Biochemist: The target is an Sm protein from Parabasalia, with this sequence: MSEKPMPQDYIRLSMEKRVKVKVQEGQELEGVLHAYDEHYNIILGDVLESIMGLDKNGKFIPVRQNQIDMLFVRGDRIVSIATI

The starting minibinder has this sequence: MKKKIKIELDDNNLDIEIETPDETIRVVIKDASKEMLKAAVEYLKKKFKDNPEIKALLDAIEEKLS

In silico complex, binder last:
Amino acid sequence: MSEKPMPQDYIRLSMEKRVKVKVQEGQELEGVLHAYDEHYNIILGDVLESIMGLDKNGKFIPVRQNQIDMLFVRGDRIVSIATI
Amino acid sequence: MKKKIKIELDDNNLDIEIETPDETIRVVIKDASKEMLKAAVEYLKKKFKDNPEIKALLDAIEEKLS
Repeated sequence: MSEKPMPQDYIRLSMEKRVKVKVQEGQELEGVLHAYDEHYNIILGDVLESIMGLDKNGKFIPVRQNQIDMLFVRGDRIVSIATI
Repeated sequence: MKKKIKIELDDNNLDIEIETPDETIRVVIKDASKEMLKAAVEYLKKKFKDNPEIKALLDAIEEKLS
């Protein structure tokens, strides 16, 4: 029935833990999961935003990083969430 | 010394950019439900409880969301 691959139990168990969130358009977010809703929109705290690019060998590496104290991420932009 | 304080709030958005010699604060919330916005403000009040200027701003934001 769910159209998203992220089960609710996994998100609930990730509350208040540091997670790595991959979003569309080649950005990665790392932060503490503070809240989520039924659409898998999330609020992250103490966020490290990584802009990803390719090195000369074709590997994805962070080419620019920004710090954000709190960021809301819409669920429809999320590719994956992983506890780290 | 240069200070920058920018706060934008409506029913679904909160954008805070504060740059002072003592504090740098960046909050980006766009297209959130009102309930998620209230949850965010509640957490921010706990995070910045020891900064009375920021707490006063967050109290005002919370009042407008009520």

Structural biologist: Every structure and outcome we discuss comes from computational prediction, and none is measured in an experiment.

Biochemist: What does changing the binder's Leu44 to Ala do?

Structural biologist: Predicted binding is improved, and this variant becomes the parent sequence. Both side chains rest against target Met70 from helix 1, so the contacts don't explain the gain.

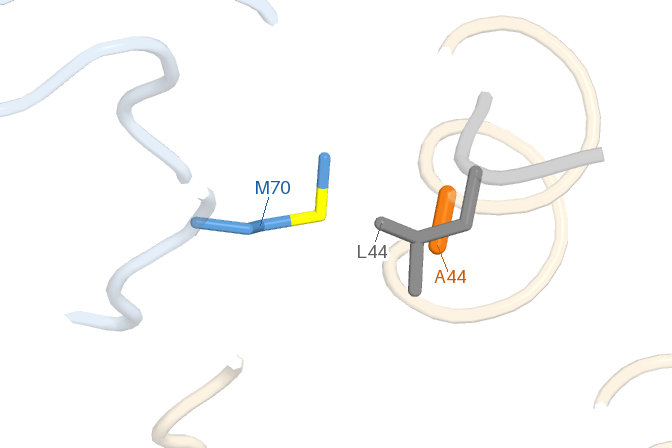
Leu44 to Ala beside target Met70, with the old side chain gray, the new one orange and the target blue. Throughout, dashed lines are the polar contacts of just the one model drawn; the description keeps to bonds found in a majority of the models.

Biochemist: What about Ile25 to Arg, Met36 to Val, Tyr43 to Leu and Phe48 to Lys together?

Structural biologist: Predicted binding is essentially unchanged, so the parent stays. Arg25 and Lys48 form salt bridges with target Asp69 and Asp46, respectively, but binder Lys47 trades its bridge to target Asp46 for one to Glu16. Val36 loses target Asp37 and Ile43, while Leu43 exchanges target Met70 for Ile43. Gains and losses may cancel.

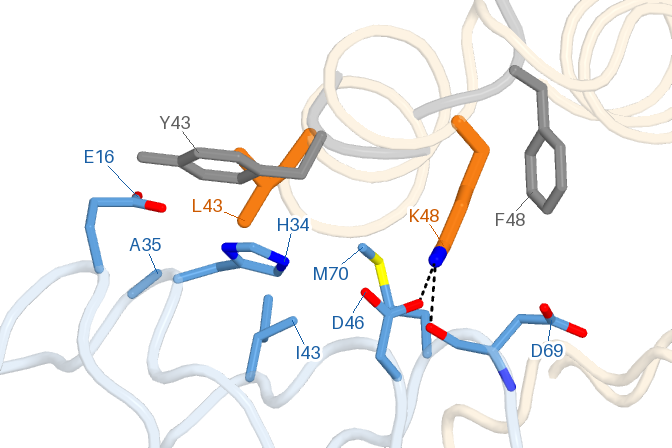
Tyr43 to Leu and Phe48 to Lys, near target His34, Ile43, Asp46, Asp69 and Met70.

Biochemist: And Arg26 to Glu, Val27 to Ile, Val28 to Leu and Asp31 to Met?

Structural biologist: That set is computed to be strongly unfavorable, with no reliable placement of the binder. In the parent, Arg26 and Val28 in strand 3 pair with the target backbone at Asp69, Met70 and Phe72. The substitutions may disturb this pairing, though none can be blamed individually.

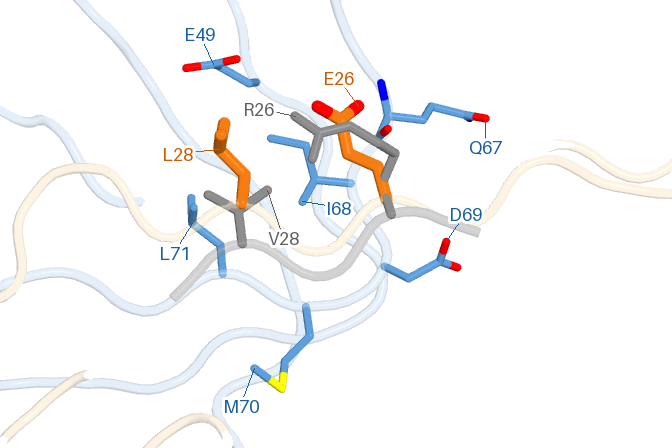
Arg26 to Glu and Val28 to Leu, near target Ile68, Asp69, Met70 and Leu71.

Biochemist: How about Ile25 to Tyr, Ala32 to Ile, Ala39 to Gly and Lys47 to Asn?

Structural biologist: Predicted binding is greatly reduced, and the binder's position becomes uncertain. Asn lacks the charge behind Lys47's salt bridge to target Asp46, Ile32 might crowd target Phe72, and glycine can loosen a helix. Any of these could contribute.

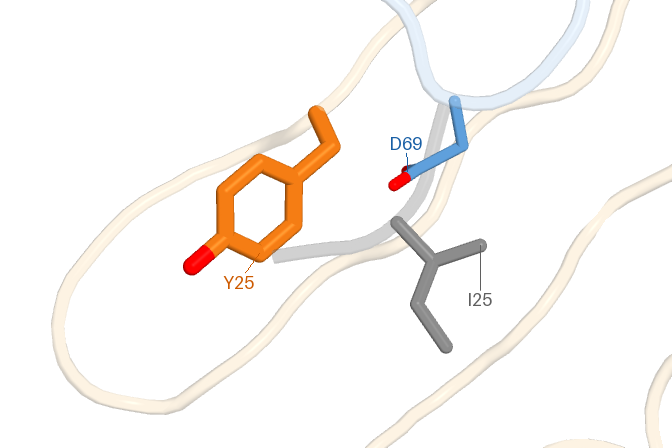
Ile25 to Tyr, overlaid on the parent's pose beside target Asp69.

Biochemist: What happens with Val27 to Ala, Asp31 to Glu, Ala40 to Tyr and Ala44 to Leu?

Structural biologist: This variant is computed to be highly unfavorable and yields no trustworthy complex. The parent's Val27, Ala40 and Ala44 all lie near target Met70, so resizing them together may spoil the fit around it.

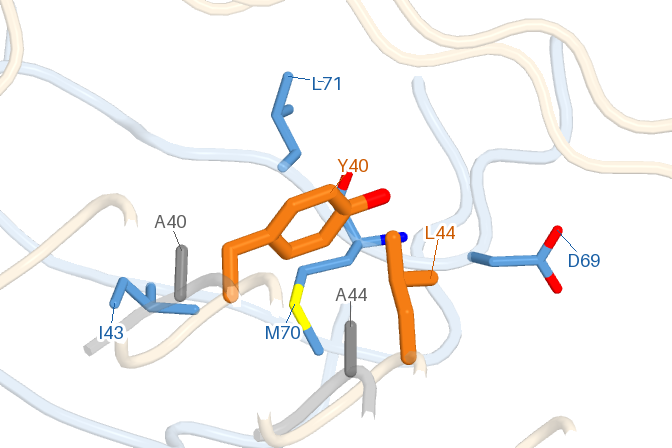
Ala40 to Tyr and Ala44 to Leu, overlaid on the parent's pose near target Ile43 and Met70.

Biochemist: And Ile29 to Leu alone?

Structural biologist: Predicted binding is sharply reduced, with no dependable bound arrangement. Ile29, in strand 3, lies against target Met70 and Phe72. Leucine is similarly hydrophobic but branches farther from the backbone, which may suit both the strand and that surface less well.

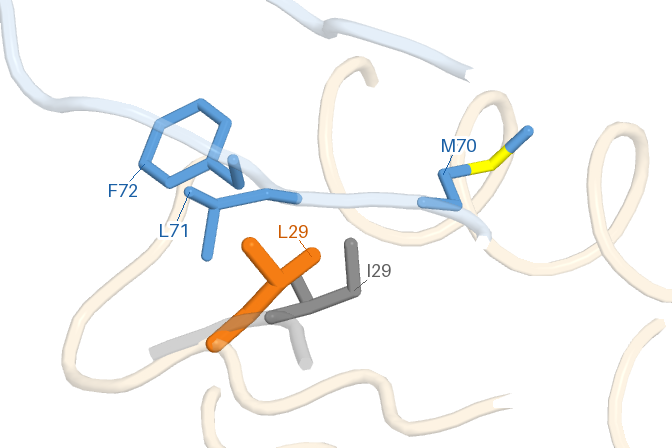
Ile29 to Leu, overlaid on the parent's pose beside target Met70, Leu71 and Phe72.

Biochemist: What does Tyr43 to Leu do by itself?

Structural biologist: It is computed to be favorable and joins Ala44 in the parent sequence. This helix position keeps its contacts with target His34 and Met70 and adds target Ile43. A compact aliphatic side chain probably fits that largely nonpolar patch better than tyrosine's ring.

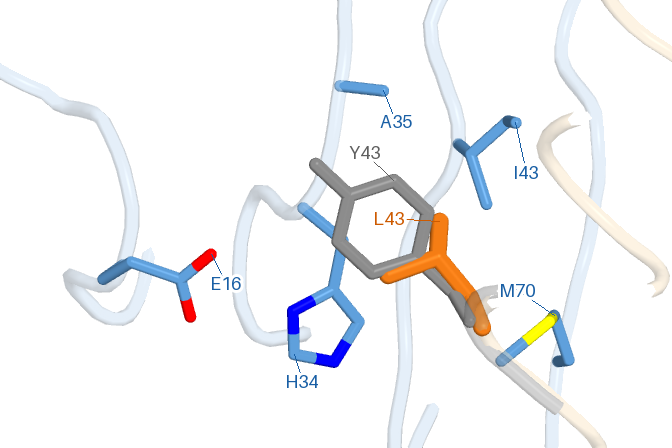
Tyr43 to Leu among target His34, Ile43 and Met70.

Biochemist: What about Lys30 to Arg?

Structural biologist: Predicted binding is about the same, and Lys stays. Either positive side chain on strand 3 only grazes target Phe72 and Arg74.

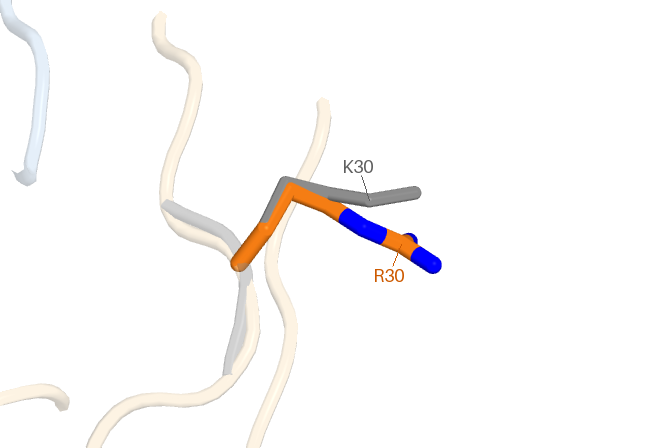
Lys30 to Arg, with no target residue close enough to draw.

Biochemist: And Ala40 to Gly?

Structural biologist: The substitution is computed to be neutral and isn't kept. Both residues make only marginal contact with target Ile43 and Met70, so alanine's methyl group seems to add little.

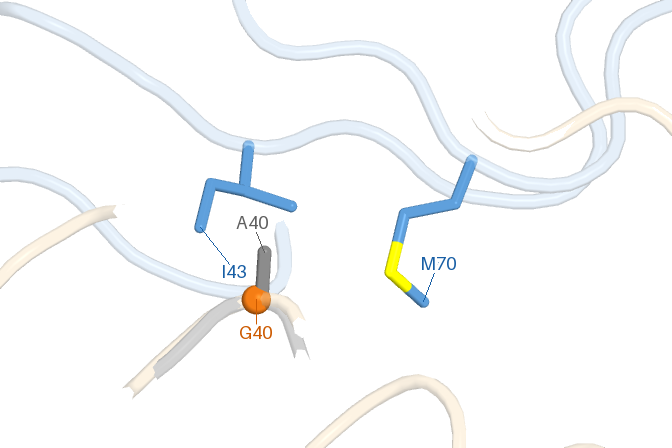
Ala40 to Gly beside target Ile43 and Met70.

Biochemist: How do Val28 to Ile, Ala39 to Ile, Ala44 to Leu and Lys49 to Arg fare together?

Structural biologist: Predicted binding is improved, and all four enter the parent sequence. Ile39 rests against target Ile43, which alanine hardly reaches. Ile28 preserves the backbone pairing and contacts with target Ile68 and Leu71, Leu44 still meets target Met70, and loop residue 49 has no consistent partner either way. Added hydrophobic surface may help, but no single substitution can take the credit.

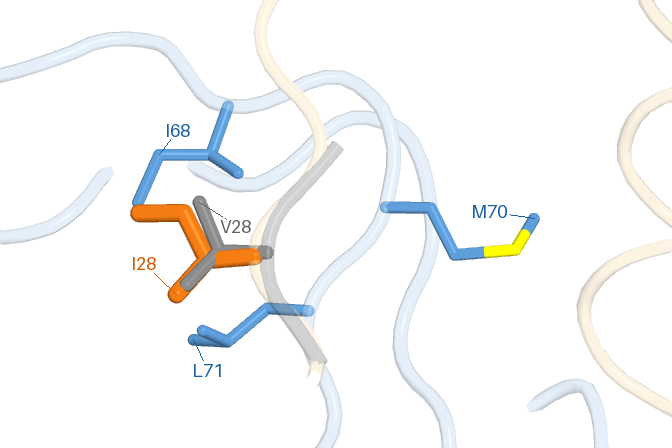
Val28 to Ile beside target Ile68, Met70 and Leu71.

Biochemist: What does Lys30 to Arg do in this parent?

Structural biologist: Again, predicted binding is effectively unchanged, and Lys remains. Contact with target Phe72 and Arg74 is still glancing.

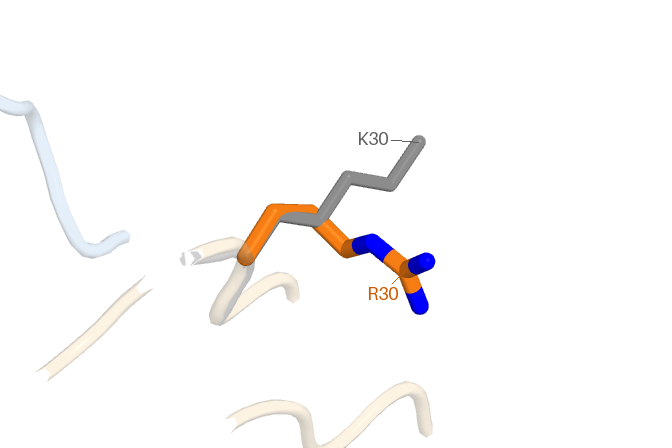
Lys30 to Arg, with no target residue within drawing range.

Biochemist: And Asp31 to Gly?

Structural biologist: This is computed to be neutral, so Asp stays. The loop residue hydrogen-bonds to target Arg74 through its backbone, which glycine can do too.

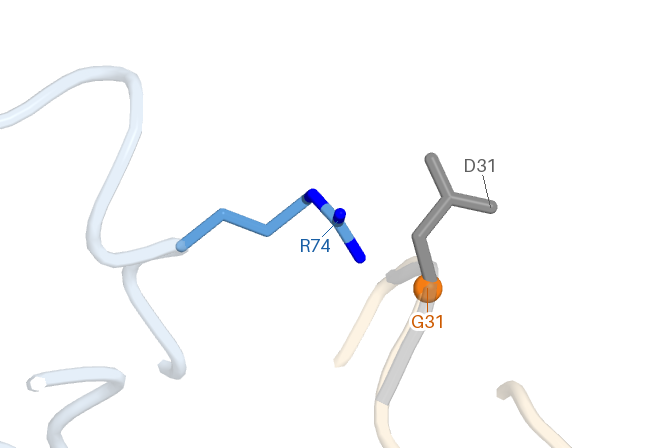
Asp31 to Gly beside target Arg74.

Biochemist: What about Ile16 to Met?

Structural biologist: Predicted binding hardly changes, and the parent stands. Neither side chain makes lasting contact with the target from strand 2.

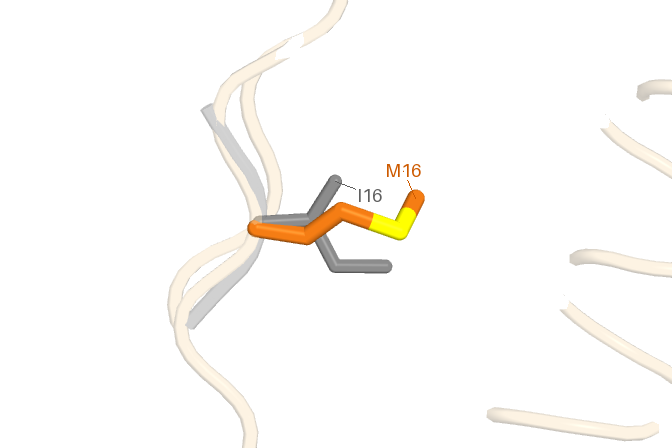
Ile16 to Met, with no target residue near enough to show.

Biochemist: And Asp10 to Thr?

Structural biologist: It leaves predicted binding about the same and isn't adopted. This strand 1 position has no stable target partner, with or without its charge.

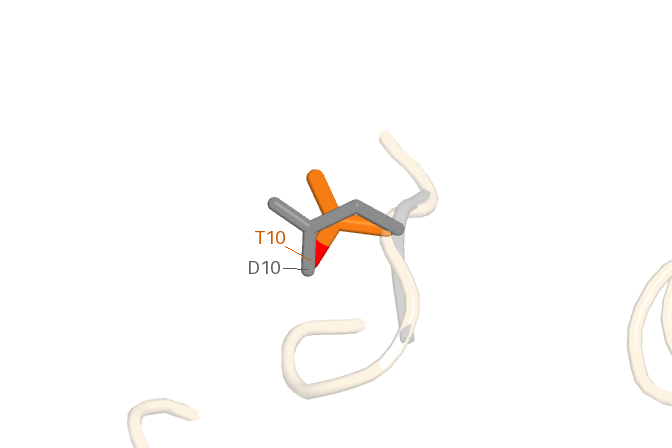
Asp10 to Thr, with no target residue in range.

Biochemist: What happens with Met36 to Arg?

Structural biologist: Predicted binding is greatly reduced, and the binder can't be placed reliably. Met36 reaches from helix 1 to target Tyr36, Asp37, Ile43 and Phe72. Burying a charge in that mostly hydrophobic patch is probably costly, even with an aspartate nearby.

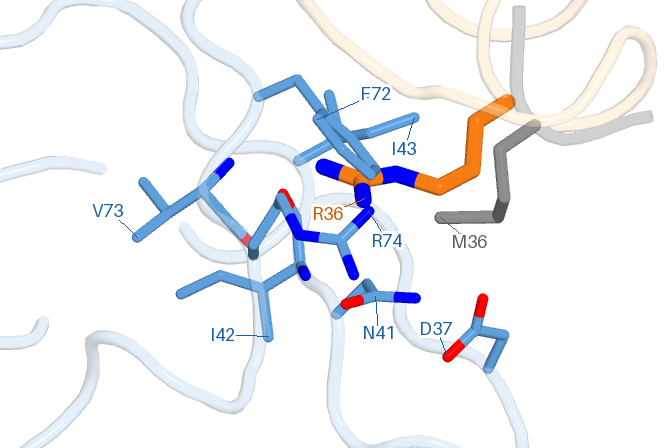
Met36 to Arg, overlaid on the parent's pose near target Asp37, Ile43, Phe72 and Arg74.

Biochemist: How about combining Ile16 to Met, Thr24 to Val, Asp31 to Gly and Ala40 to Gly?

Structural biologist: The combination is computed to be neutral and isn't carried forward. The backbone bond to target Arg74 survives, and the other three positions still have little or no target contact. Binder Ile39 loses its packing against target Ile43, suggesting that contact is dispensable here.

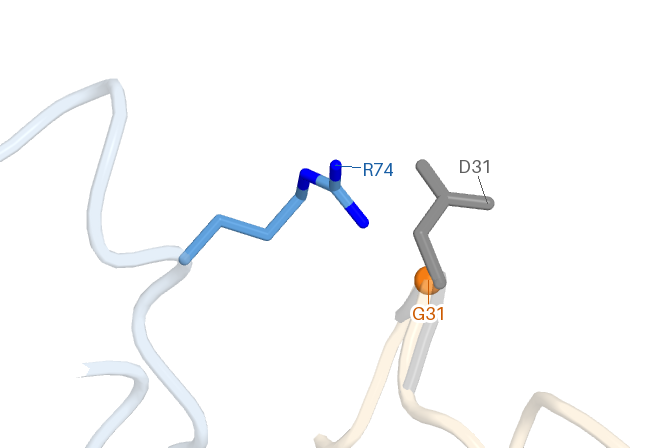
Asp31 to Gly next to target Arg74.

Biochemist: What if Ile28 goes back to Val?

Structural biologist: Predicted binding is essentially unchanged, so Ile stays. Valine loses target Ile68 but keeps Leu71 and the backbone bonds to Met70 and Phe72. The extra methyl group alone therefore seems unlikely to explain the earlier gain.

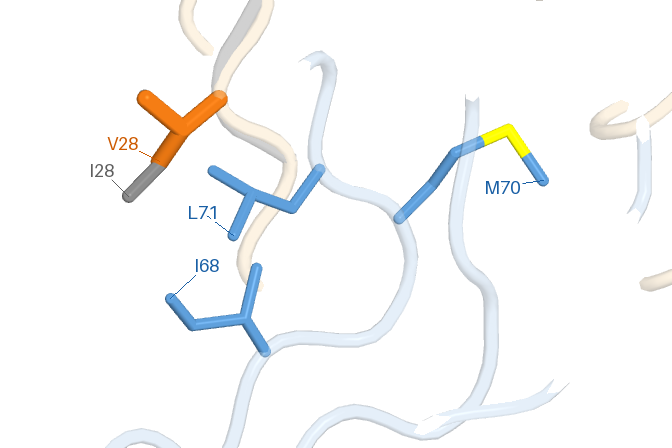
Ile28 to Val beside target Ile68, Met70 and Leu71.

Biochemist: And Ile29 to Val?

Structural biologist: That is computed to be neutral, and the parent keeps Ile. Both residues contact target Phe72. Unlike leucine, both also branch at the beta carbon, which favors strands, so shape seems to matter more than size here.

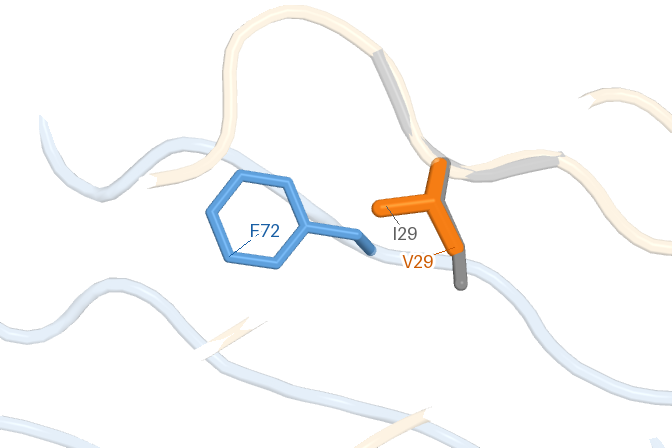
Ile29 to Val beside target Phe72.

Biochemist: What does Ala40 to Phe do?

Structural biologist: It is computed to be strongly unfavorable. Where alanine only brushes target Ile43 and Met70, the ring presses against both, plus Leu71 and Phe72. Binder Lys47 gains target Met70, while binder Met36 loses target Tyr36. Despite the added contacts, the bulk may shift the helix out of its preferred fit, consistent with glycine being tolerated and the Tyr40 variant faring poorly.

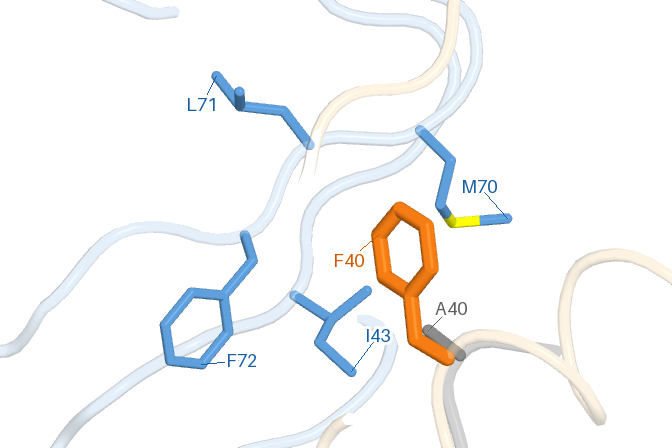
Ala40 to Phe among target Ile43, Met70, Leu71 and Phe72.

Biochemist: Which design comes out best overall?

Structural biologist: The current parent, whose sequence is: MKKKIKIELDDNNLDIEIETPDETIRVIIKDASKEMLKIAVELLKKKFRDNPEIKALLDAIEEKLS

It carries Val28 to Ile, Ala39 to Ile, Tyr43 to Leu and Lys49 to Arg, with the original Leu44 restored. Predicted binding is greatly improved over the start, and the interface is modelled with confidence.

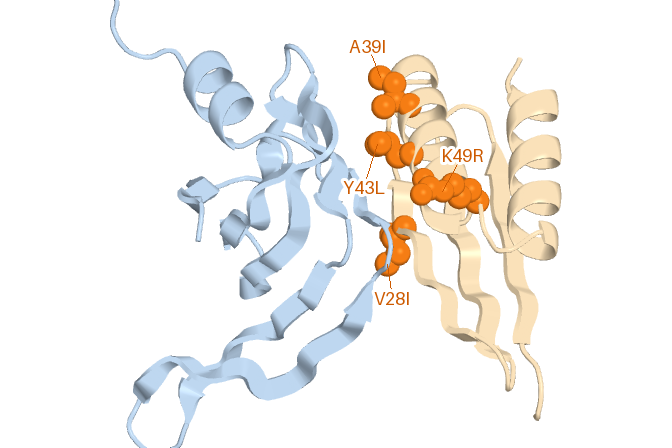
The final complex, with the target pale blue, the binder pale orange and side chains that differ from the start as orange spheres.

Biochemist: So what does this target want from a binder?

Structural biologist: The predictions favor a strand that pairs with the target backbone at Asp69, Met70 and Phe72, here through binder Arg26 and Ile28. Beta-branched hydrophobic residues suit binder positions 27 to 29, with either Ile or Val at 28 and 29.

Alongside it, they favor a helix with a nonpolar face: Met36 against target Tyr36, Ile43 and Phe72, and Leu43 against target His34, Ile43 and Met70. Binder position 40 does best small, while both Ala and Leu appear in improved variants at 44. Binder Lys47 supplies a salt bridge to target Asp46, though its value is never isolated.

They disfavor Leu at binder position 29, Arg at 36 and a bulky aromatic ring at 40, even when that ring touches more of the target.